# Designing a nanobody against ribosomal protein mS41

The target is small ribosomal subunit protein mS41 from Mortierellaceae.

Target sequence: MNTTTVRCLARIPTGARSLHGGVSMKPVPAPRGSIQDPATFLTKIGRNSVQLADKFKSWDHLFTATTAEMKTEMALSIKQRRWILNWREKYRQGVDLYDIPLKPPKKKTK

Starting nanobody, numbered sequentially along the chain: QVQLQESGGGLVQAGGSLRLSCAASGSISNIDAMGWYRQAPGKQREFVAISADGQDVPAGSVKGRFTISRDNAKNTVYLQMNSLEPEDTAVYYCNVHDSYGNYWGQGTQVTVSA

Co-folded model of the target and the binder:
Amino acid sequence: MNTTTVRCLARIPTGARSLHGGVSMKPVPAPRGSIQDPATFLTKIGRNSVQLADKFKSWDHLFTATTAEMKTEMALSIKQRRWILNWREKYRQGVDLYDIPLKPPKKKTK
Amino acid sequence: QVQLQESGGGLVQAGGSLRLSCAASGSISNIDAMGWYRQAPGKQREFVAISADGQDVPAGSVKGRFTISRDNAKNTVYLQMNSLEPEDTAVYYCNVHDSYGNYWGQGTQVTVSA
């Protein structure tokens, strides 16, 4: 039967069942590279999101704050919430905000 | 090789003021952000203030009492701390982001006596 002792009896709730709506316990990614805290994250995503740095208590909170919490308790606008939700999901998917050098513009003003 | 030199900490009575300074030197390229964090005994390090993207943003817990400012010509960030309370007692760390990295100072002790 189970020859390898995969300890399936020890349930890890967030990792095992987080993909369905209604229970929004998506993984909190480890901080990567130069982005180690919410203030830096919000700086790098732009749109003056750094002004919201005081609303997020921790790296974990940045990735676990619900849409409802952002709307009501943090008083973030619809645009602010959508921007943060979009970028935190991109970060979970492996998009890095920092380590790609910009190439010089090829096109100059005429 | 980035060096951060913090100064301005010390002992102060409740209600008093202190001004912290942090000067960044060495091989620095295009500073993105400068800021302050603190860690009280037995607690996790917490955000205090950041100066980035042309904005100065204090943490909600210190808003109205602490003001961050920055002198880009000197690569120096300041934290003006007014109306200090005993709960502000902590080691204050400077944090700097440039194009290549994230750098931390060694910390400066701030102690607020009742």
């Amino acid at each position: 039967m189970n020859t390898t002792t995969v300890r399936c009896l020890a349930r890890i709730p967030t990792g095992a069942r987080s993909l369905h709506g209604g229970v929004s316990m998506k993984p909190v990614p480890a901080p990567r590279g130069s982005i180690q805290d919410p203030a830096t994250f919000l700086t790098k995503i732009g749109r003056n999101s750094v002004q919201l740095a005081d609303k997020f208590k921790s790296w974990d909170h940045l990735f676990t704050a619900t849409t409802a919490e952002m709307k009501t308790e943090m008083a973030l606008s619809i645009k602010q919430r959508r921007w943060i939700l979009n970028w935190r999901e991109k970060y979970r998917q492996g998009v890095d905000l920092y380590d790609i050098p910009l190439k010089p513009p090829k096109k100059k003003t005429k | 090789q980035v060096q951060l030199q913090e100064s301005g900490g010390g002992l102060v009575q409740a209600g008093g003021s202190l001004r912290l300074s942090c000067a960044a030197s060495g091989s620095i390229s295009n500073i993105d952000a400068m800021g302050w964090y603190r860690q009280a005994p037995g607690k996790q390090r917490e955000f205090v203030a950041i100066s980035a993207d042309g904005q100065d943003v204090p943490a909600g817990s210190v808003k109205g009492r602490f003001t961050i400012s920055r002198d880009n010509a000197k690569n120096t960030v300041y934290l003006q701390m007014n109306s200090l309370e005993p709960e502000d007692t902590a080691v204050y760390y400077c944090n700097v982001h440039d194009s290549y990295g994230n750098y931390w100072g060694q910390g400066t002790q701030v102690t607020v006596s009742a």

All structures and outcomes here are computed: a score for the predicted interface judges each mutant, and nothing is measured.

## CDR2 and its neighbouring loops

What do the binder mutations D53→N in CDR2 and S99→R in CDR3 do? The starting nanobody has no reliable pose, so neither old residue has known contacts.

The mutant is superior by the score and becomes the parent sequence. N53 grazes target T43, N48 and V50, while R99 brushes target K44 and Y98. Such light contacts explain little, and neither mutation can take sole credit.

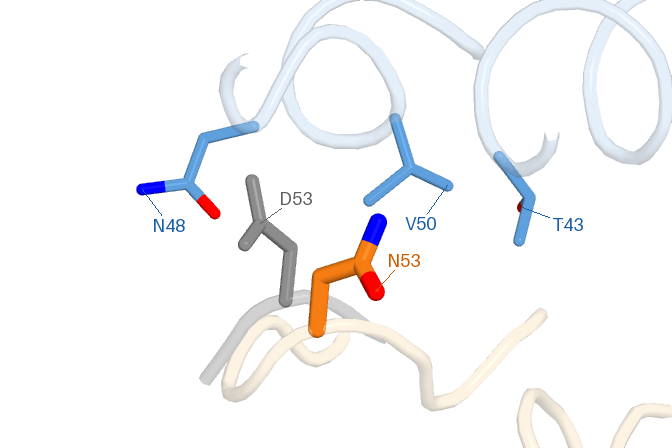
D53→N beside target T43, N48 and V50, with the old side chain gray, the new one orange and target residues blue. Throughout, dashed lines are the polar contacts of just the one model drawn; the description keeps to bonds found in a majority of the models.

How does the binder respond to A33→L in CDR1 and I50→Y in CDR2? A33 just reaches target T43, and I50 rests against target A39.

By the score, this mutant is far inferior, and the parent sequence stays. No dependable pose remains. Both side chains grow, so crowding is plausible, though either could be responsible.

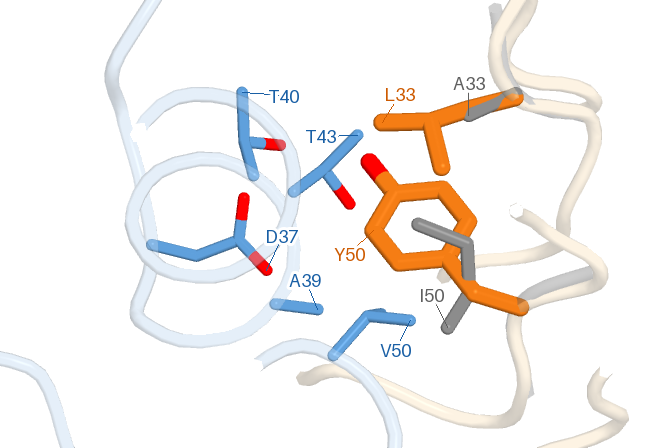
I50→Y and A33→L laid onto the earlier pose, near target A39, T40 and T43.

What follows from Q55→L and D56→N in CDR2? Q55 lies against target V50 and Q51, while D56 has no lasting contact.

The pair proves superior and is carried forward. L55 packs against target N48 and V50, N56 stays free, and binder K63 loses its salt bridge to target D54. Leucine may suit the nonpolar V50, but removing the charge at 56 could also matter.

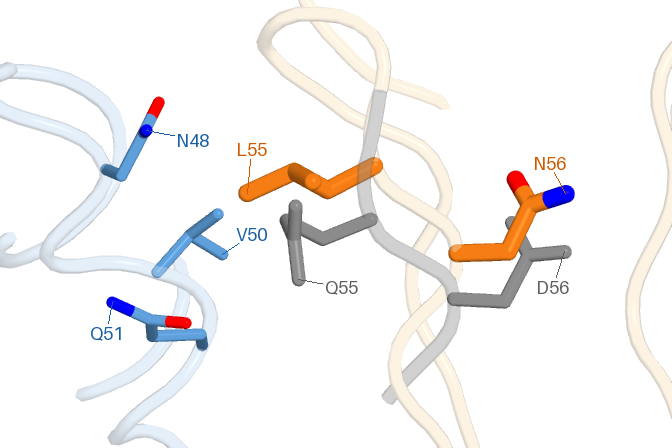
Q55→L and D56→N, with target N48, V50 and Q51.

What about V57→L in CDR2, where the valine sits against target V50 and Q51?

The score rates it inferior, so valine stays. L57 keeps both partners and binder H97 gains contact with target K44. However, binder L55 leaves target V50, and H97 loses its hydrogen bond to target T40. The longer side chain probably unsettles the neighbouring packing.

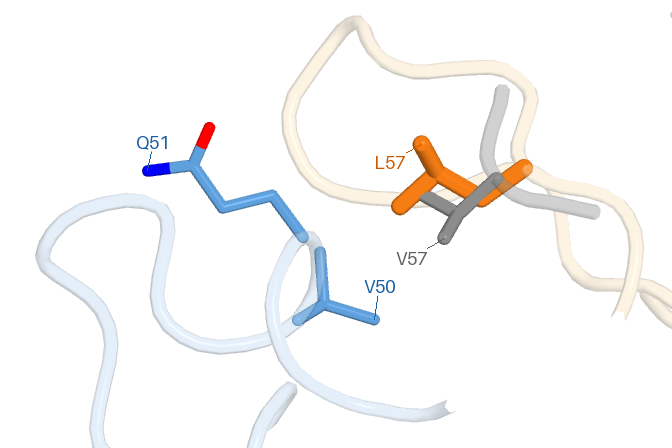
V57→L beside target V50 and Q51.

## Around the target's T43 and V50

How do A52→T in CDR2 and N102→F in CDR3 fare? A52 packs against target T43, and N102 lies against target S34, hydrogen-bonding to its backbone.

This mutant is inferior and is set aside. The pose moves, with F102 meeting target I35, T40, K44 and Y98 and T52 only skimming target V50. New contacts form elsewhere, but perhaps cannot repay the lost S34 bond and the broken salt bridge between binder D32 and target K44.

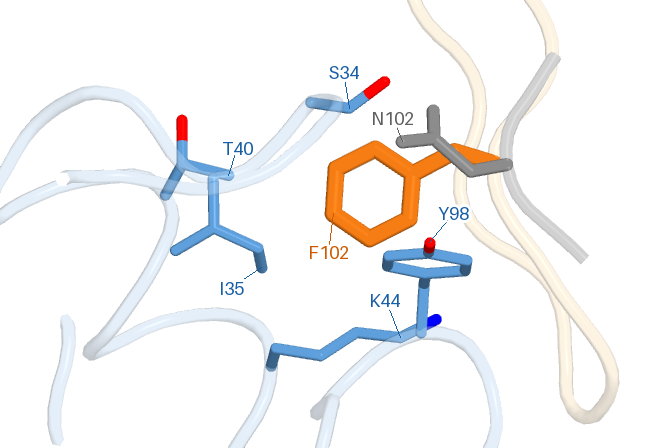
N102→F with target S34, I35, T40, K44 and Y98, the old binder laid onto the new pose.

What happens with D32→S and A33→L in CDR1? D32 forms that salt bridge to target K44, and A33 lightly touches target T43.

The result is inferior to the parent sequence, which stands. S32 hardly reaches K44, and L33 packs against T43 while binder A52 loses it. The missing charge pair is a likely cost. Since L33 permits a pose here, suspicion for the earlier loss of pose leans toward I50→Y.

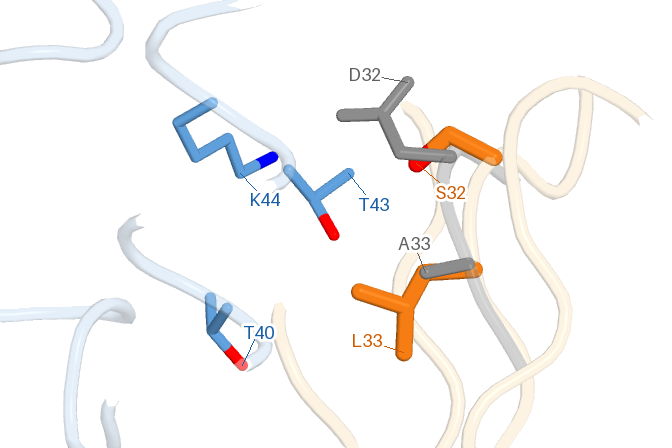
D32→S and A33→L near target T40, T43 and K44.

What do L55→D and A59→L do in CDR2? L55 leans on target N48 and V50, and A59 just brushes target D54.

The score finds this mutant far inferior, and it is dropped. The model no longer places the binder with confidence. A charge beside V50 may be unfavorable, or L59 may be too bulky.

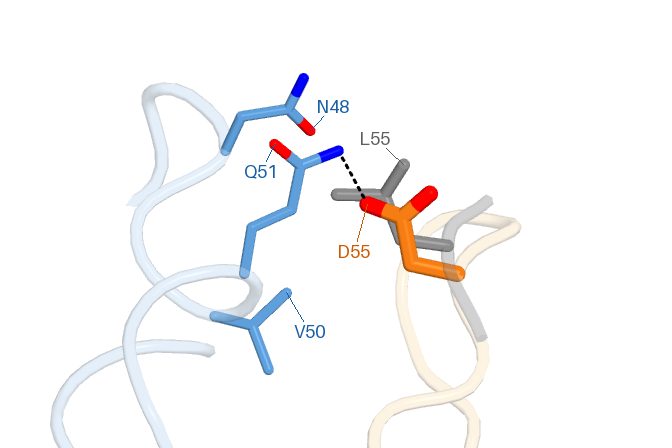
L55→D with target N48, V50 and Q51.

And A52→G with N53→L, also in CDR2? A52 rests on target T43, while N53 grazes target T43, N48 and V50.

The parent sequence holds, as the mutant is inferior. G52 has no stable contact, L53 takes over packing against T43, and binder R99 gains contacts with target Y98. Losing the alanine methyl or the polar amide could account for the decline.

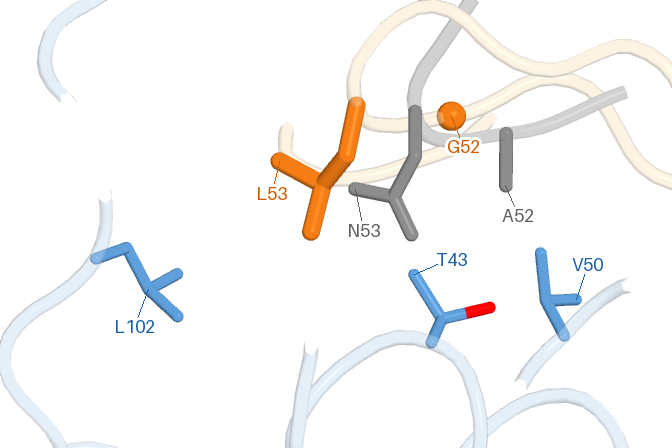
N53→L and A52→G near target T43, V50 and L102.

## CDR3 and the flanking loops

What does H97→F do in CDR3? The histidine lies against target T40 and hydrogen-bonds to it.

By the score it is far superior, making it the new parent sequence. The pose adjusts, F97 packs across target T40, T43 and K44, and binder D32 gains packing and a hydrogen bond with target Y98. The nonpolar ring probably suits the threonine methyls and the lysine's carbon chain along this helix.

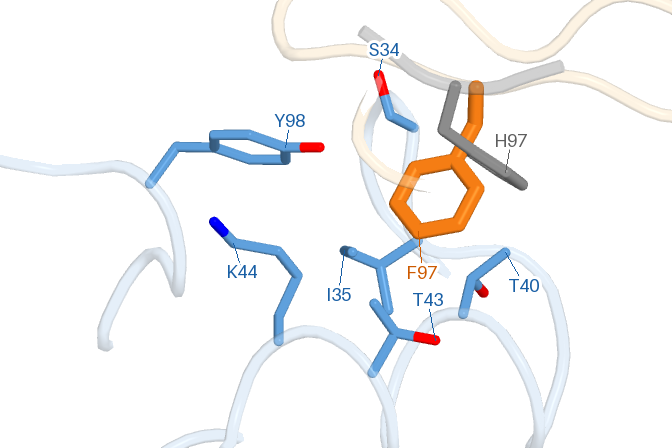
H97→F with target T40, T43, K44 and nearby S34, I35 and Y98.

How about I28→L in CDR1 with P58→V in CDR2? Neither old residue holds a steady contact with the target.

The score is essentially level, and the parent sequence is kept. Neither replacement engages the target, which likely explains the tie.

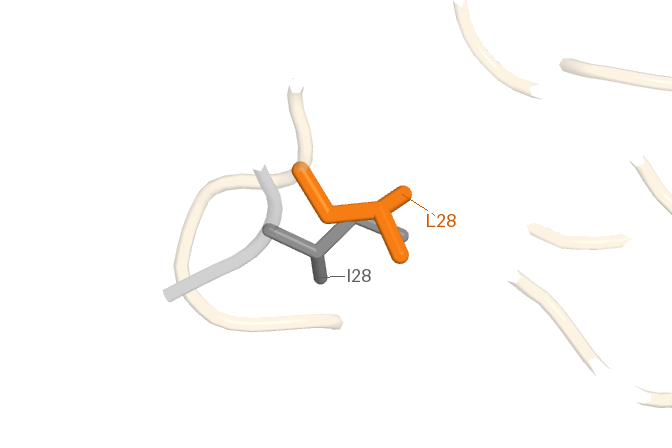
I28→L, with no target residue close enough to draw.

What comes of F97→I and D98→T in CDR3? F97 spans target T40, T43 and K44, and the backbone of D98 hydrogen-bonds to target S34 and Y98.

Far inferior by the score, this mutant is discarded. In a shifted pose, I97 reaches only T40 and T43, the T98 backbone bonds to K44 instead, and binder D32 leaves target Y98. Isoleucine may cover the helix poorly, though D98→T could share the blame.

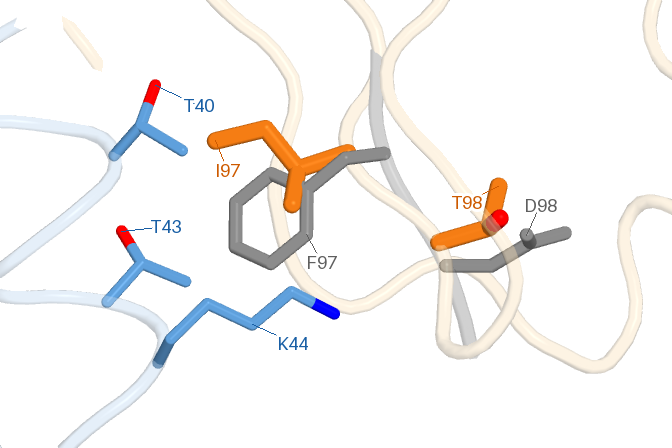
F97→I and D98→T with target T40, T43 and K44, the old binder laid onto the new pose.

What is the effect of L55→Q in CDR2 with G101→N in CDR3? L55 now packs against target N48 and Q51, and the G101 backbone hydrogen-bonds to target S34.

This pair ranks far inferior and is not kept. Q55 contacts target V50 and Q51, while N101 scarcely touches S34. Binder D32 loses target Y98, and framework F47 loses target D54. Glycine may allow a backbone shape that asparagine disturbs, but leucine's removal may also count.

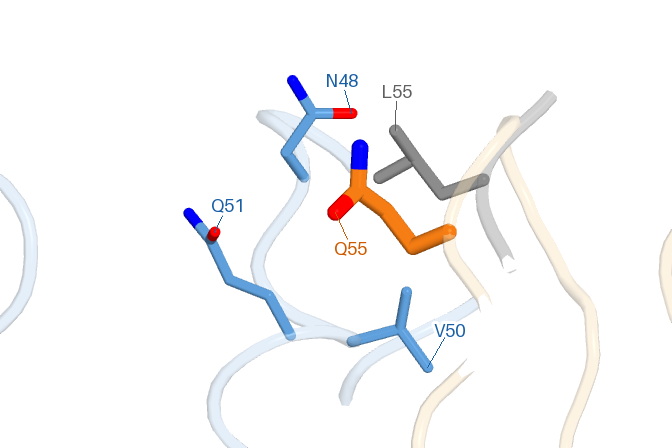
L55→Q beside target N48, V50 and Q51.

What does I28→L do alone, given that this CDR1 isoleucine has no lasting target contact?

It ties with the parent sequence, which stays. L28 is equally uninvolved, and the matching result suggests P58→V was neutral too.

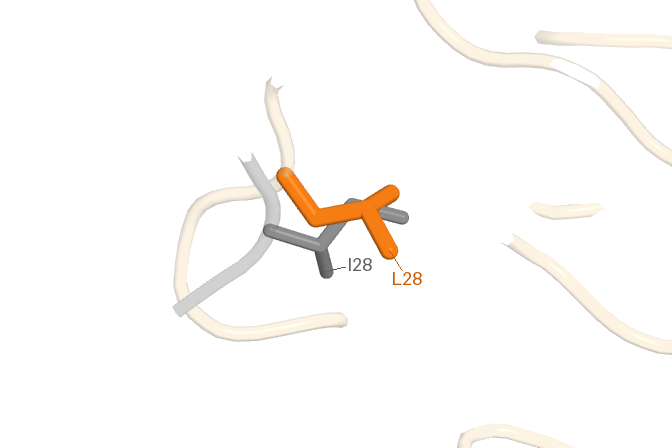
The single mutation I28→L, with no target residue near enough to show.

What about N30→R, at another CDR1 position without a steady target contact?

The mutant comes out inferior, so asparagine remains. R30 makes no stable contact either, yet the pose moves. Binder D32 and R99 lose some of their hold on target Y98, and binder G101 loses its bond to target S34. The effect seems indirect, and the contacts do not reveal its cause.

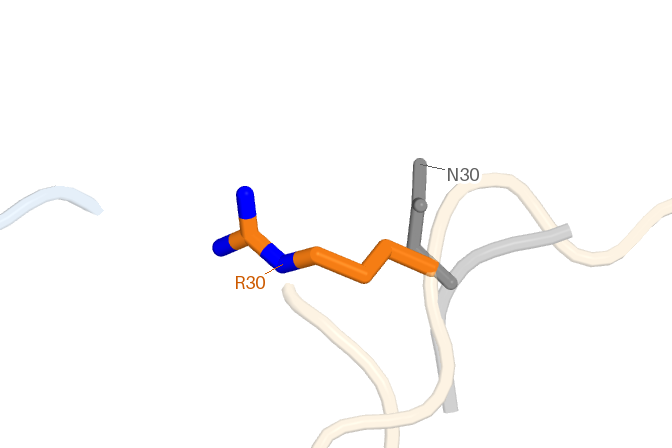
N30→R, with no target residue close enough to draw.

How does F97→N fare in CDR3, replacing the ring that lies across target T40, T43 and K44?

It is far inferior by the score, and phenylalanine stays. N97 touches T40 and hydrogen-bonds to target K44 and the S34 backbone, but the pose shifts and binder D32 loses target Y98. This single mutation suggests that polar bonds cannot replace the ring's broad packing.

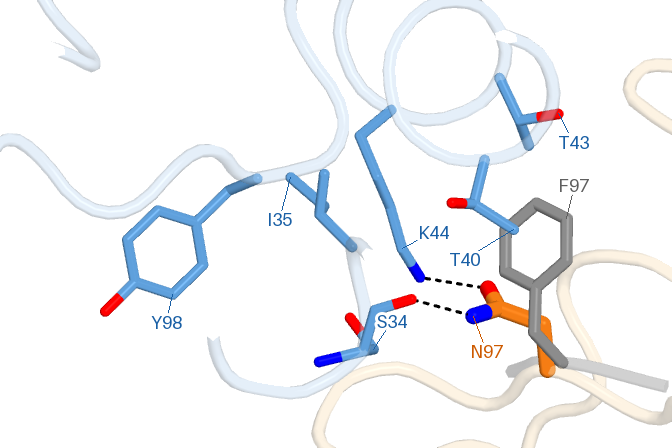
F97→N with target S34, T40, T43 and K44, among others.

What do N53→D in CDR2 and F97→L in CDR3 bring? N53 now hydrogen-bonds to the backbone of target T43, and F97 covers target T40, T43 and K44.

The score marks the mutant as inferior, leaving the parent sequence in place. L97 touches all three residues plus target S34, while D53 only grazes target T43 and N48. Again the pose shifts and binder D32 leaves target Y98. Leucine may partly imitate the ring, although the lost bond at 53 confounds the comparison.

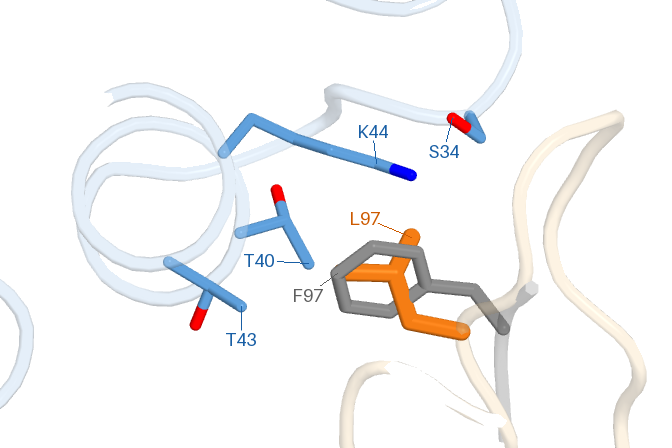
F97→L with target S34, T40, T43 and K44, the old binder laid onto the new pose.

## The whole interface

The best design carries D53→N, Q55→L, D56→N, H97→F and S99→R. It is far superior to the start by the score, with a confidently predicted interface.

Final sequence: QVQLQESGGGLVQAGGSLRLSCAASGSISNIDAMGWYRQAPGKQREFVAISANGLNVPAGSVKGRFTISRDNAKNTVYLQMNSLEPEDTAVYYCNVFDRYGNYWGQGTQVTVSA

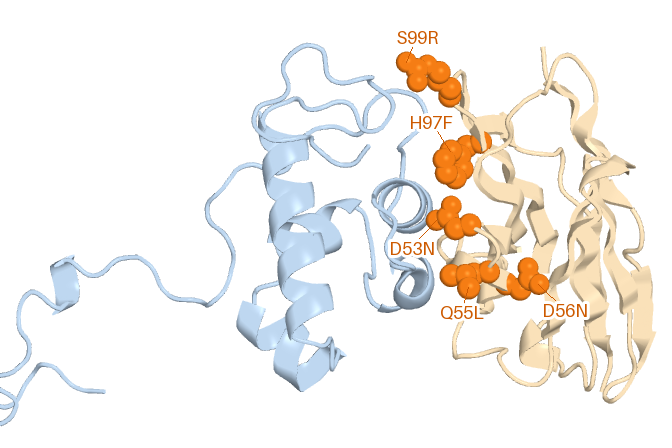
The final complex, with the target pale blue, the binder pale orange and side chains differing from the start as orange spheres.

The predictions favor phenylalanine at binder position 97, spread over the target helix bearing T40, T43 and K44. Nearby, they favor an acidic binder residue at 32, pairing with target K44 and hydrogen-bonding to target Y98. Binder residues 98, 99, 101 and 102 hold target S34, largely through backbone hydrogen bonds, which argues for keeping G101 and N102. Binder R99 also packs against target Y98.

In CDR2, the favored set is a small A52, an N53 amide bonded to the target's T43 backbone, and nonpolar I50, L55 and V57 around target N48, V50 and Q51. Framework Y37 meets target D37, while framework F47 and G60 meet target D54. Binder positions 28 and 58 appear tolerant of the nonpolar swaps tried.

The single mutations argue against a small polar residue at binder position 97, leucine at 57 and arginine at 30. Less certainly, the paired mutations warn against extra bulk at 50 or 59, a negative charge at 55 and losing the charge at 32.